# Side-chain changes in an antibody Fv designed against a clostridial FeoA domain

The target was a FeoA domain from Clostridia: MPLNLADINTPYHIQKICGPEDQRHYLESLGLVENAVICILSSFFGYYVIRIKESKIGISKELAKMIIVSD

The starting Fv, numbered sequentially along each chain, was: VH: QVQLVQSGAEVKKPGASVKVSCKGSGYTDTKYDLHWVRQAPGQRLEWIGEIDTGSGNTKYNQKFKGRVTLTVDISASTAYMELSSLRSEDTAVYYCARSNEEEPPTAFDIWGQGTLVTVSS VL: DVVMTQSPLSLPVTPGEPASISCRSSQSSPYGLIVIILNWYLQKPGQSPQLLIYGNSNRASGVPDRFSGSGSGTDFTLKISRVEAEDVGVYYCMQFLQDPYTFGQGTKVEIK

All structures and effects on binding were computed predictions, not measurements.

## 1. Light-chain p.Tyr31Phe

After light-chain p.Tyr31Phe in CDR-L1, the predicted interface was about as stable as before. Phenylalanine lost the hydrogen bond to target Asp22 but still lay against Asp22, Gln23 and Tyr26, suggesting that the hydroxyl contributed little on this helix. The starting design was retained.

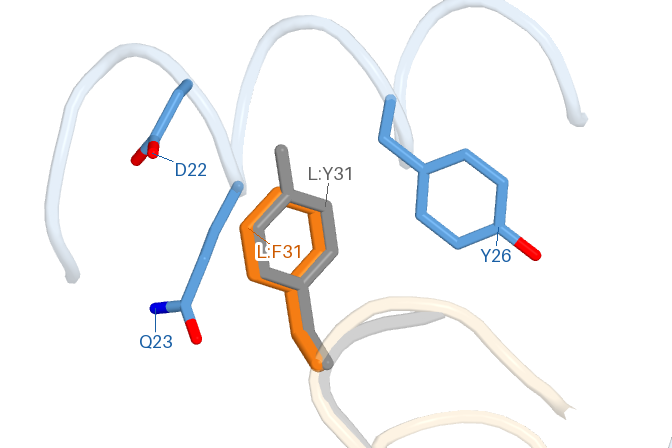
Light-chain p.Tyr31Phe beside target Asp22, Gln23 and Tyr26, with the old side chain gray, the new one orange and target residues blue. Dashes in these pictures mark polar contacts in a single prediction; a bond that most other predictions lack is treated as absent in the text.

## 2. Heavy-chain p.Pro105Glu and light-chain p.Tyr54Ile

With heavy-chain p.Pro105Glu in CDR-H3 and light-chain p.Tyr54Ile in the framework, the binder was predicted to grip about as well as before. Glutamate traded proline's packing against target Leu41 and Lys56 for salt bridges to Arg51 and Lys56, while heavy-chain Thr106 lost contact with that lysine. Isoleucine preserved the contact with target Phe44. Gains and losses may have balanced, and neither change was kept.

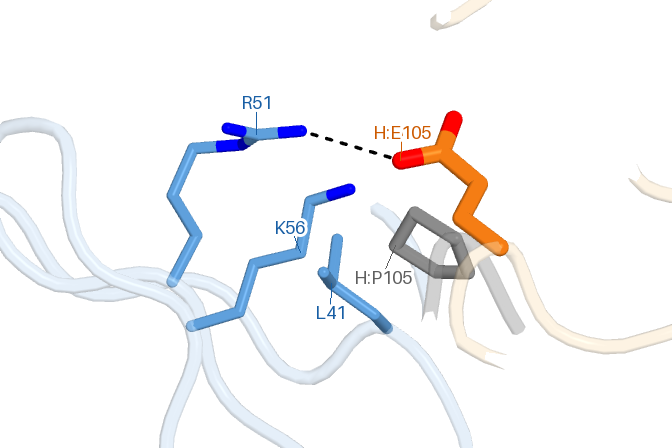
Heavy-chain p.Pro105Glu with target Leu41, Arg51 and Lys56.

## 3. Light-chain p.Ile34Tyr

Light-chain p.Ile34Tyr in CDR-L1 appeared to impair predicted binding severely and was discarded. Isoleucine had rested against target Tyr26 and Leu30, whereas tyrosine could not be placed reliably. This hydrophobic helical surface may lack room for a large ring.

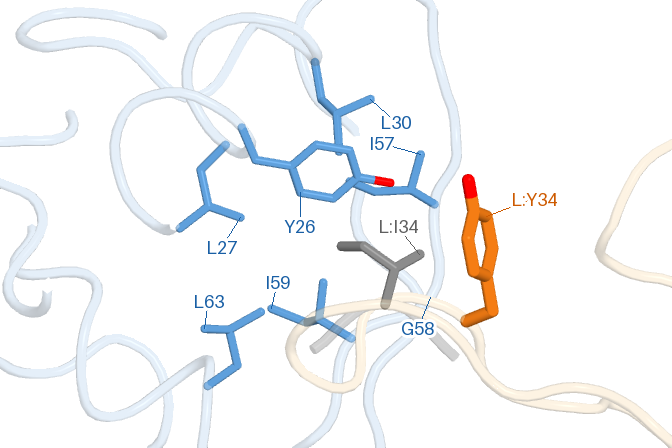
Light-chain p.Ile34Tyr among target residues including Tyr26, Leu27, Leu30 and Ile57.

## 4. Heavy-chain p.Pro104Asn and light-chain p.Gly32Thr

When heavy-chain p.Pro104Asn in CDR-H3 and light-chain p.Gly32Thr in CDR-L1 were modelled, the complex was destabilized. Asparagine largely lost proline's packing against target Phe44, while threonine, like glycine, only grazed target Ser60. New contacts, including a salt bridge from heavy-chain Glu101 to target Arg51, did not compensate. Lost packing or altered backbone preferences in either loop could have been responsible, and both changes were dropped.

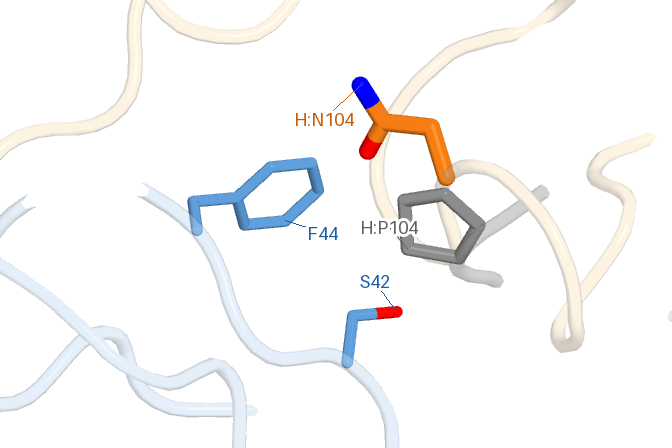
Heavy-chain p.Pro104Asn with target Ser42 and Phe44.

## 5. Heavy-chain p.Asp52Ile and p.Glu103Gly

For heavy-chain p.Asp52Ile in CDR-H2 and p.Glu103Gly in CDR-H3, the computed verdict was improved binding, making this the best design so far. Neither acidic residue had held a steady contact, and their replacements only brushed target Arg51 and Ser42, respectively. Heavy-chain Thr106 also lost its packing against target Lys56, so the contacts did not explain the gain.

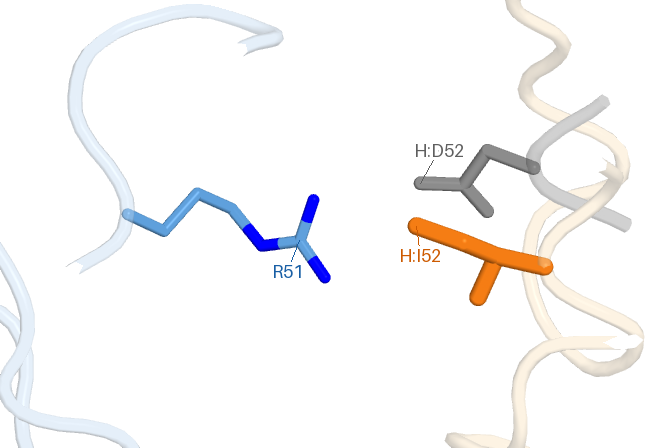
Heavy-chain p.Asp52Ile with target Arg51.

## 6. Light-chain p.Pro30Ile and p.Val35Tyr

The predicted binding outlook for light-chain p.Pro30Ile and p.Val35Tyr, both in CDR-L1, was strongly negative, and the pair was rejected. Isoleucine maintained proline's contact with target Tyr26. Tyrosine kept the backbone hydrogen bond to target Gly58 but lost valine's packing against Gly58 and Ile59. A bulky ring plausibly fitted this strand poorly, although that change was never tested alone.

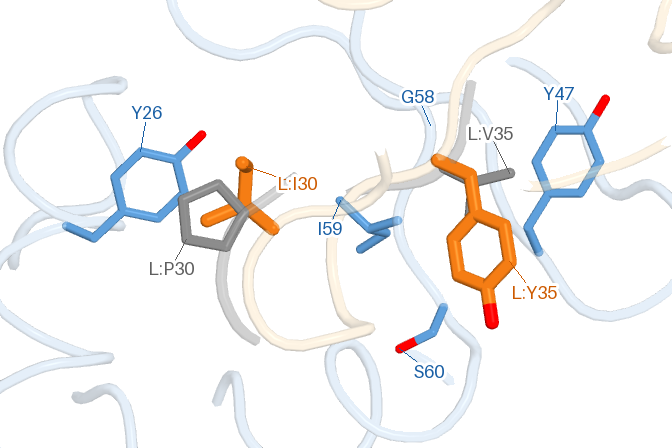
Light-chain p.Val35Tyr and p.Pro30Ile with target Tyr26, Tyr47, Gly58, Ile59 and Ser60.

## 7. Light-chain p.Tyr101Val

After light-chain p.Tyr101Val in CDR-L3, the modelled interface was about as stable as that of the best design so far. Tyrosine had scarcely reached target Lys56 and valine made no steady contact, so little seemed to depend on this position. The change was not kept.

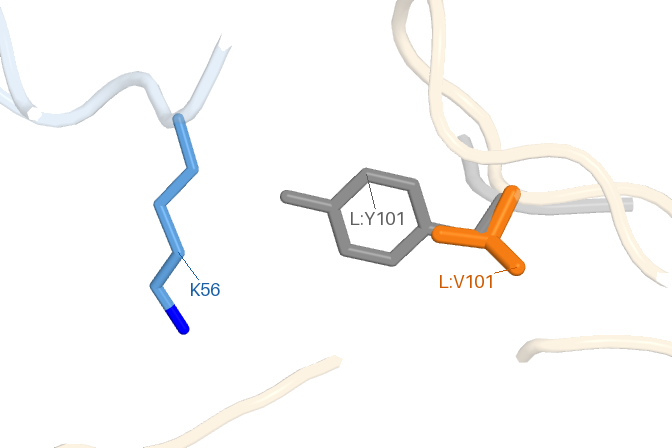
Light-chain p.Tyr101Val with target Lys56.

## 8. Heavy-chain p.Lys59Leu and light-chain p.Pro30Ile

With heavy-chain p.Lys59Leu in CDR-H2 and light-chain p.Pro30Ile, the predicted grip weakened. Lysine had lain against target Glu54 and hydrogen-bonded to its backbone; leucine, lacking a side-chain donor, merely skimmed Glu54 and Ser55. Isoleucine again contacted target Tyr26. The lost bond was a plausible cause, but isoleucine had also featured in round 6 and could not be excluded. Neither change was retained.

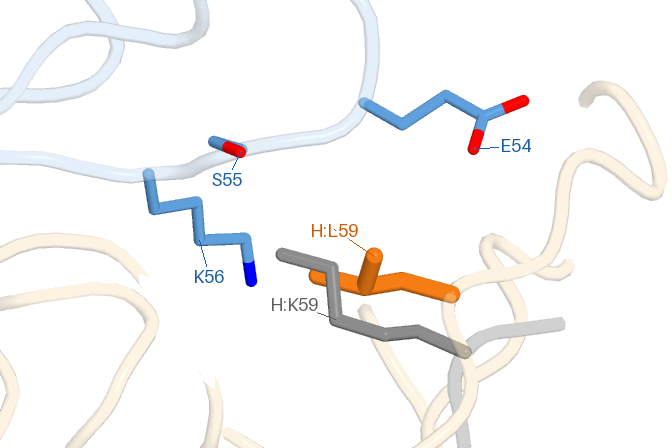
Heavy-chain p.Lys59Leu with target Glu54, Ser55 and Lys56.

## 9. Heavy-chain p.Glu50Gln

Heavy-chain p.Glu50Gln in CDR-H2 appeared to have little effect on predicted binding and was not adopted. The salt bridge to target Lys56 gave way to a hydrogen bond from the neutral amide to the backbone of target Glu54. This and other new contacts, including heavy-chain Ile52 against that glutamate, may have offset the loss.

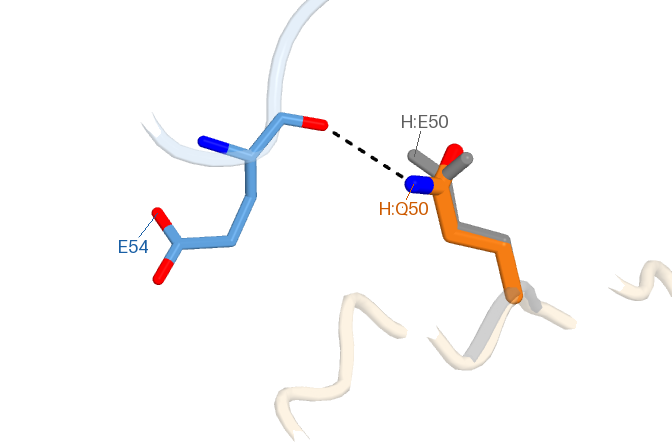
Heavy-chain p.Glu50Gln with target Glu54, the old binder superposed on the new pose.

## 10. Heavy-chain p.Asn57Ser and light-chain p.Leu97Phe

When heavy-chain p.Asn57Ser in CDR-H2 and light-chain p.Leu97Phe in CDR-L3 were modelled, the complex was stabilized, and both were carried forward. Serine hydrogen-bonded to target Glu54, which asparagine had hardly reached, while phenylalanine lost leucine's marginal contact with target Ile57. Heavy-chain Ile52 gained packing against target Glu54, and heavy-chain Pro105 a backbone hydrogen bond to target Lys56. A hydroxyl suits a carboxylate partner, but the two changes were not separated.

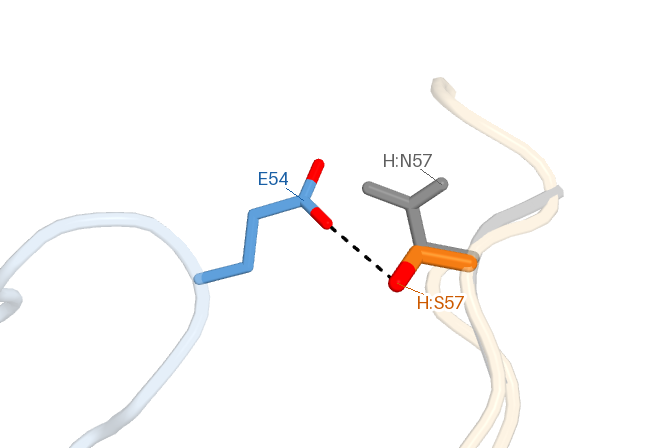
Heavy-chain p.Asn57Ser with target Glu54, the old binder superposed on the new pose.

## 11. Light-chain p.Tyr31Leu and p.Tyr54Ala

Once light-chain p.Tyr31Leu and p.Tyr54Ala were introduced, the computed verdict was impaired binding, and both were discarded. Leucine retained target Gln23 but lost Asp22 and Tyr26, and alanine no longer held target Phe44. Light-chain Leu33 also lost contact with target Leu63. Since the tolerated replacements in rounds 1 and 2 had preserved packing, reduced coverage at one or both sites was the likely cause.

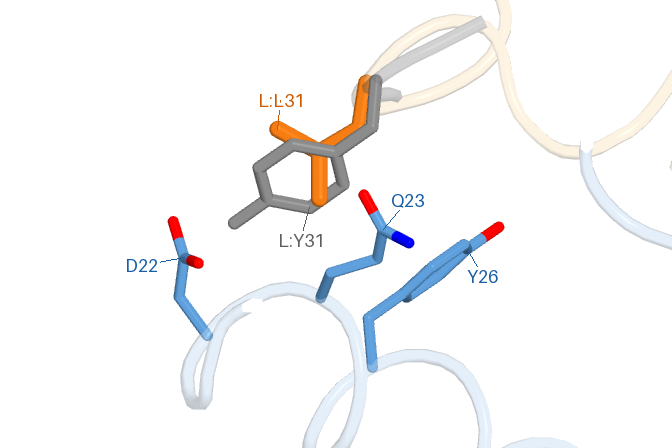
Light-chain p.Tyr31Leu with target Asp22, Gln23 and Tyr26.

## 12. Light-chain p.Ser29Asp

The predicted binding outlook for light-chain p.Ser29Asp in CDR-L1 was positive, and it joined the best design so far. Serine had made no steady contact, whereas aspartate, a good acceptor, hydrogen-bonded to target Tyr26 and rested against it. New packing of light-chain Leu33 against target Met66, and of heavy-chain Pro105 against target Ser42, may also have helped.

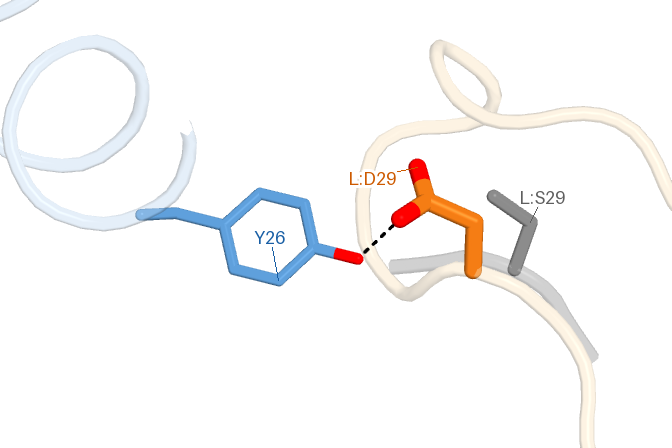
Light-chain p.Ser29Asp with target Tyr26.

## 13. Heavy-chain p.Asp33Glu and light-chain p.Asp99Gly

After heavy-chain p.Asp33Glu in CDR-H1 and light-chain p.Asp99Gly in CDR-L3, predicted interface stability was essentially unchanged. The longer acid kept the salt bridge to target Lys56 but lost that to Arg51, which now lay near the like-charged heavy-chain Lys31. Light-chain position 99 had no steady contact in either form. One bridge may have sufficed, and neither change was kept.

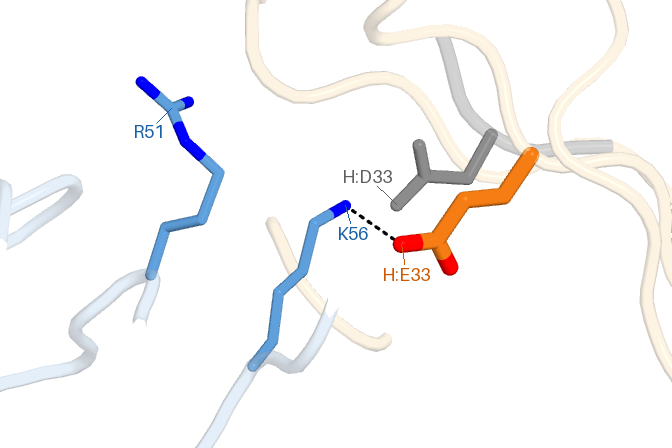
Heavy-chain p.Asp33Glu with target Arg51 and Lys56.

## 14. Heavy-chain p.Ser99Trp and p.Gly103Leu

With heavy-chain p.Ser99Trp and p.Gly103Leu in CDR-H3, the binder was predicted to grip less well. Serine's hydrogen bond to target Lys56 and glycine's faint contact with Ser42 disappeared, and neither replacement engaged the target steadily. Heavy-chain Glu101 lost its salt bridge to target Arg51, although heavy-chain Glu50 gained one to target Lys56. The added bulk may have rearranged the loop, and the pair was dropped.

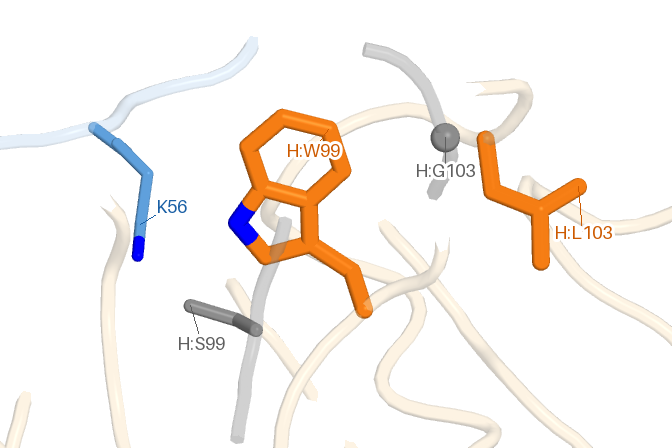
Heavy-chain p.Ser99Trp and p.Gly103Leu with target Lys56.

## 15. Light-chain p.Asp29Lys

Light-chain p.Asp29Lys appeared to impair predicted binding greatly, so aspartate stayed. Lysine lost the hydrogen bond and most of the packing with target Tyr26, and light-chain Leu33 lost a backbone hydrogen bond to target Ser60. Together with round 12, this suggested that the site preferred a short acid to either a small hydroxyl or a long cation.

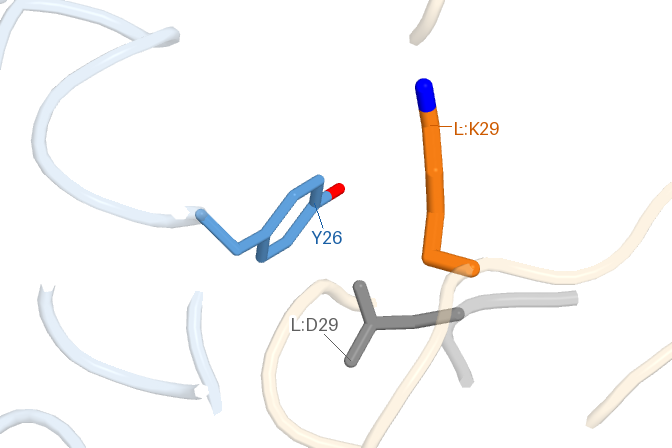
Light-chain p.Asp29Lys with target Tyr26.

## The final design and the target's preferences

The best design overall emerged from round 12, combining heavy-chain p.Asp52Ile, p.Asn57Ser and p.Glu103Gly with light-chain p.Ser29Asp and p.Leu97Phe. Its interface was confidently modelled, and its predicted binding far exceeded that of the starting Fv.

Its sequence was: VH: QVQLVQSGAEVKKPGASVKVSCKGSGYTDTKYDLHWVRQAPGQRLEWIGEIITGSGSTKYNQKFKGRVTLTVDISASTAYMELSSLRSEDTAVYYCARSNEEGPPTAFDIWGQGTLVTVSS VL: DVVMTQSPLSLPVTPGEPASISCRSSQSDPYGLIVIILNWYLQKPGQSPQLLIYGNSNRASGVPDRFSGSGSGTDFTLKISRVEAEDVGVYYCMQFFQDPYTFGQGTKVEIK

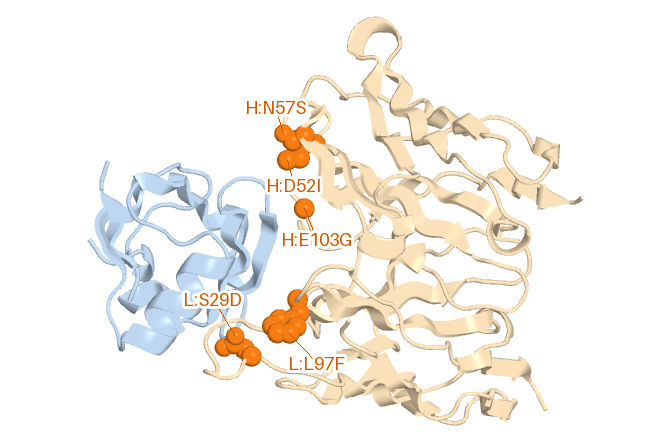
The final complex, with the target pale blue, the binder pale orange and side chains differing from the start as orange spheres.

In the light chain, the predictions favored a CDR-L1 fitted closely to the target's helices and strands. Light-chain Asp29 and an aromatic ring at 31 engaged target Tyr26. Aliphatic light-chain Leu33, Ile34, Val35 and Ile37 supplied packing, with positions 33 and 35 bonding backbone to backbone with target Ser60 and Gly58. Either tyrosine or isoleucine at light-chain 54 covered target Phe44.

In the heavy chain, they favored polar partners for target Arg51 and Glu54 to Lys56: acids at heavy-chain 33 and 101, and hydrogen-bonding Ser57, Lys59 and Ser99. The preferred design also carried heavy-chain Ile52 and Gly103, with Pro105 lying against the target's strands.

The predictions most clearly disfavored lysine at light-chain 29 and tyrosine at light-chain 34. Paired changes argued, less directly, against bulk at light-chain 35 or heavy-chain 99 and 103, and against giving up packing with target Tyr26 or Phe44.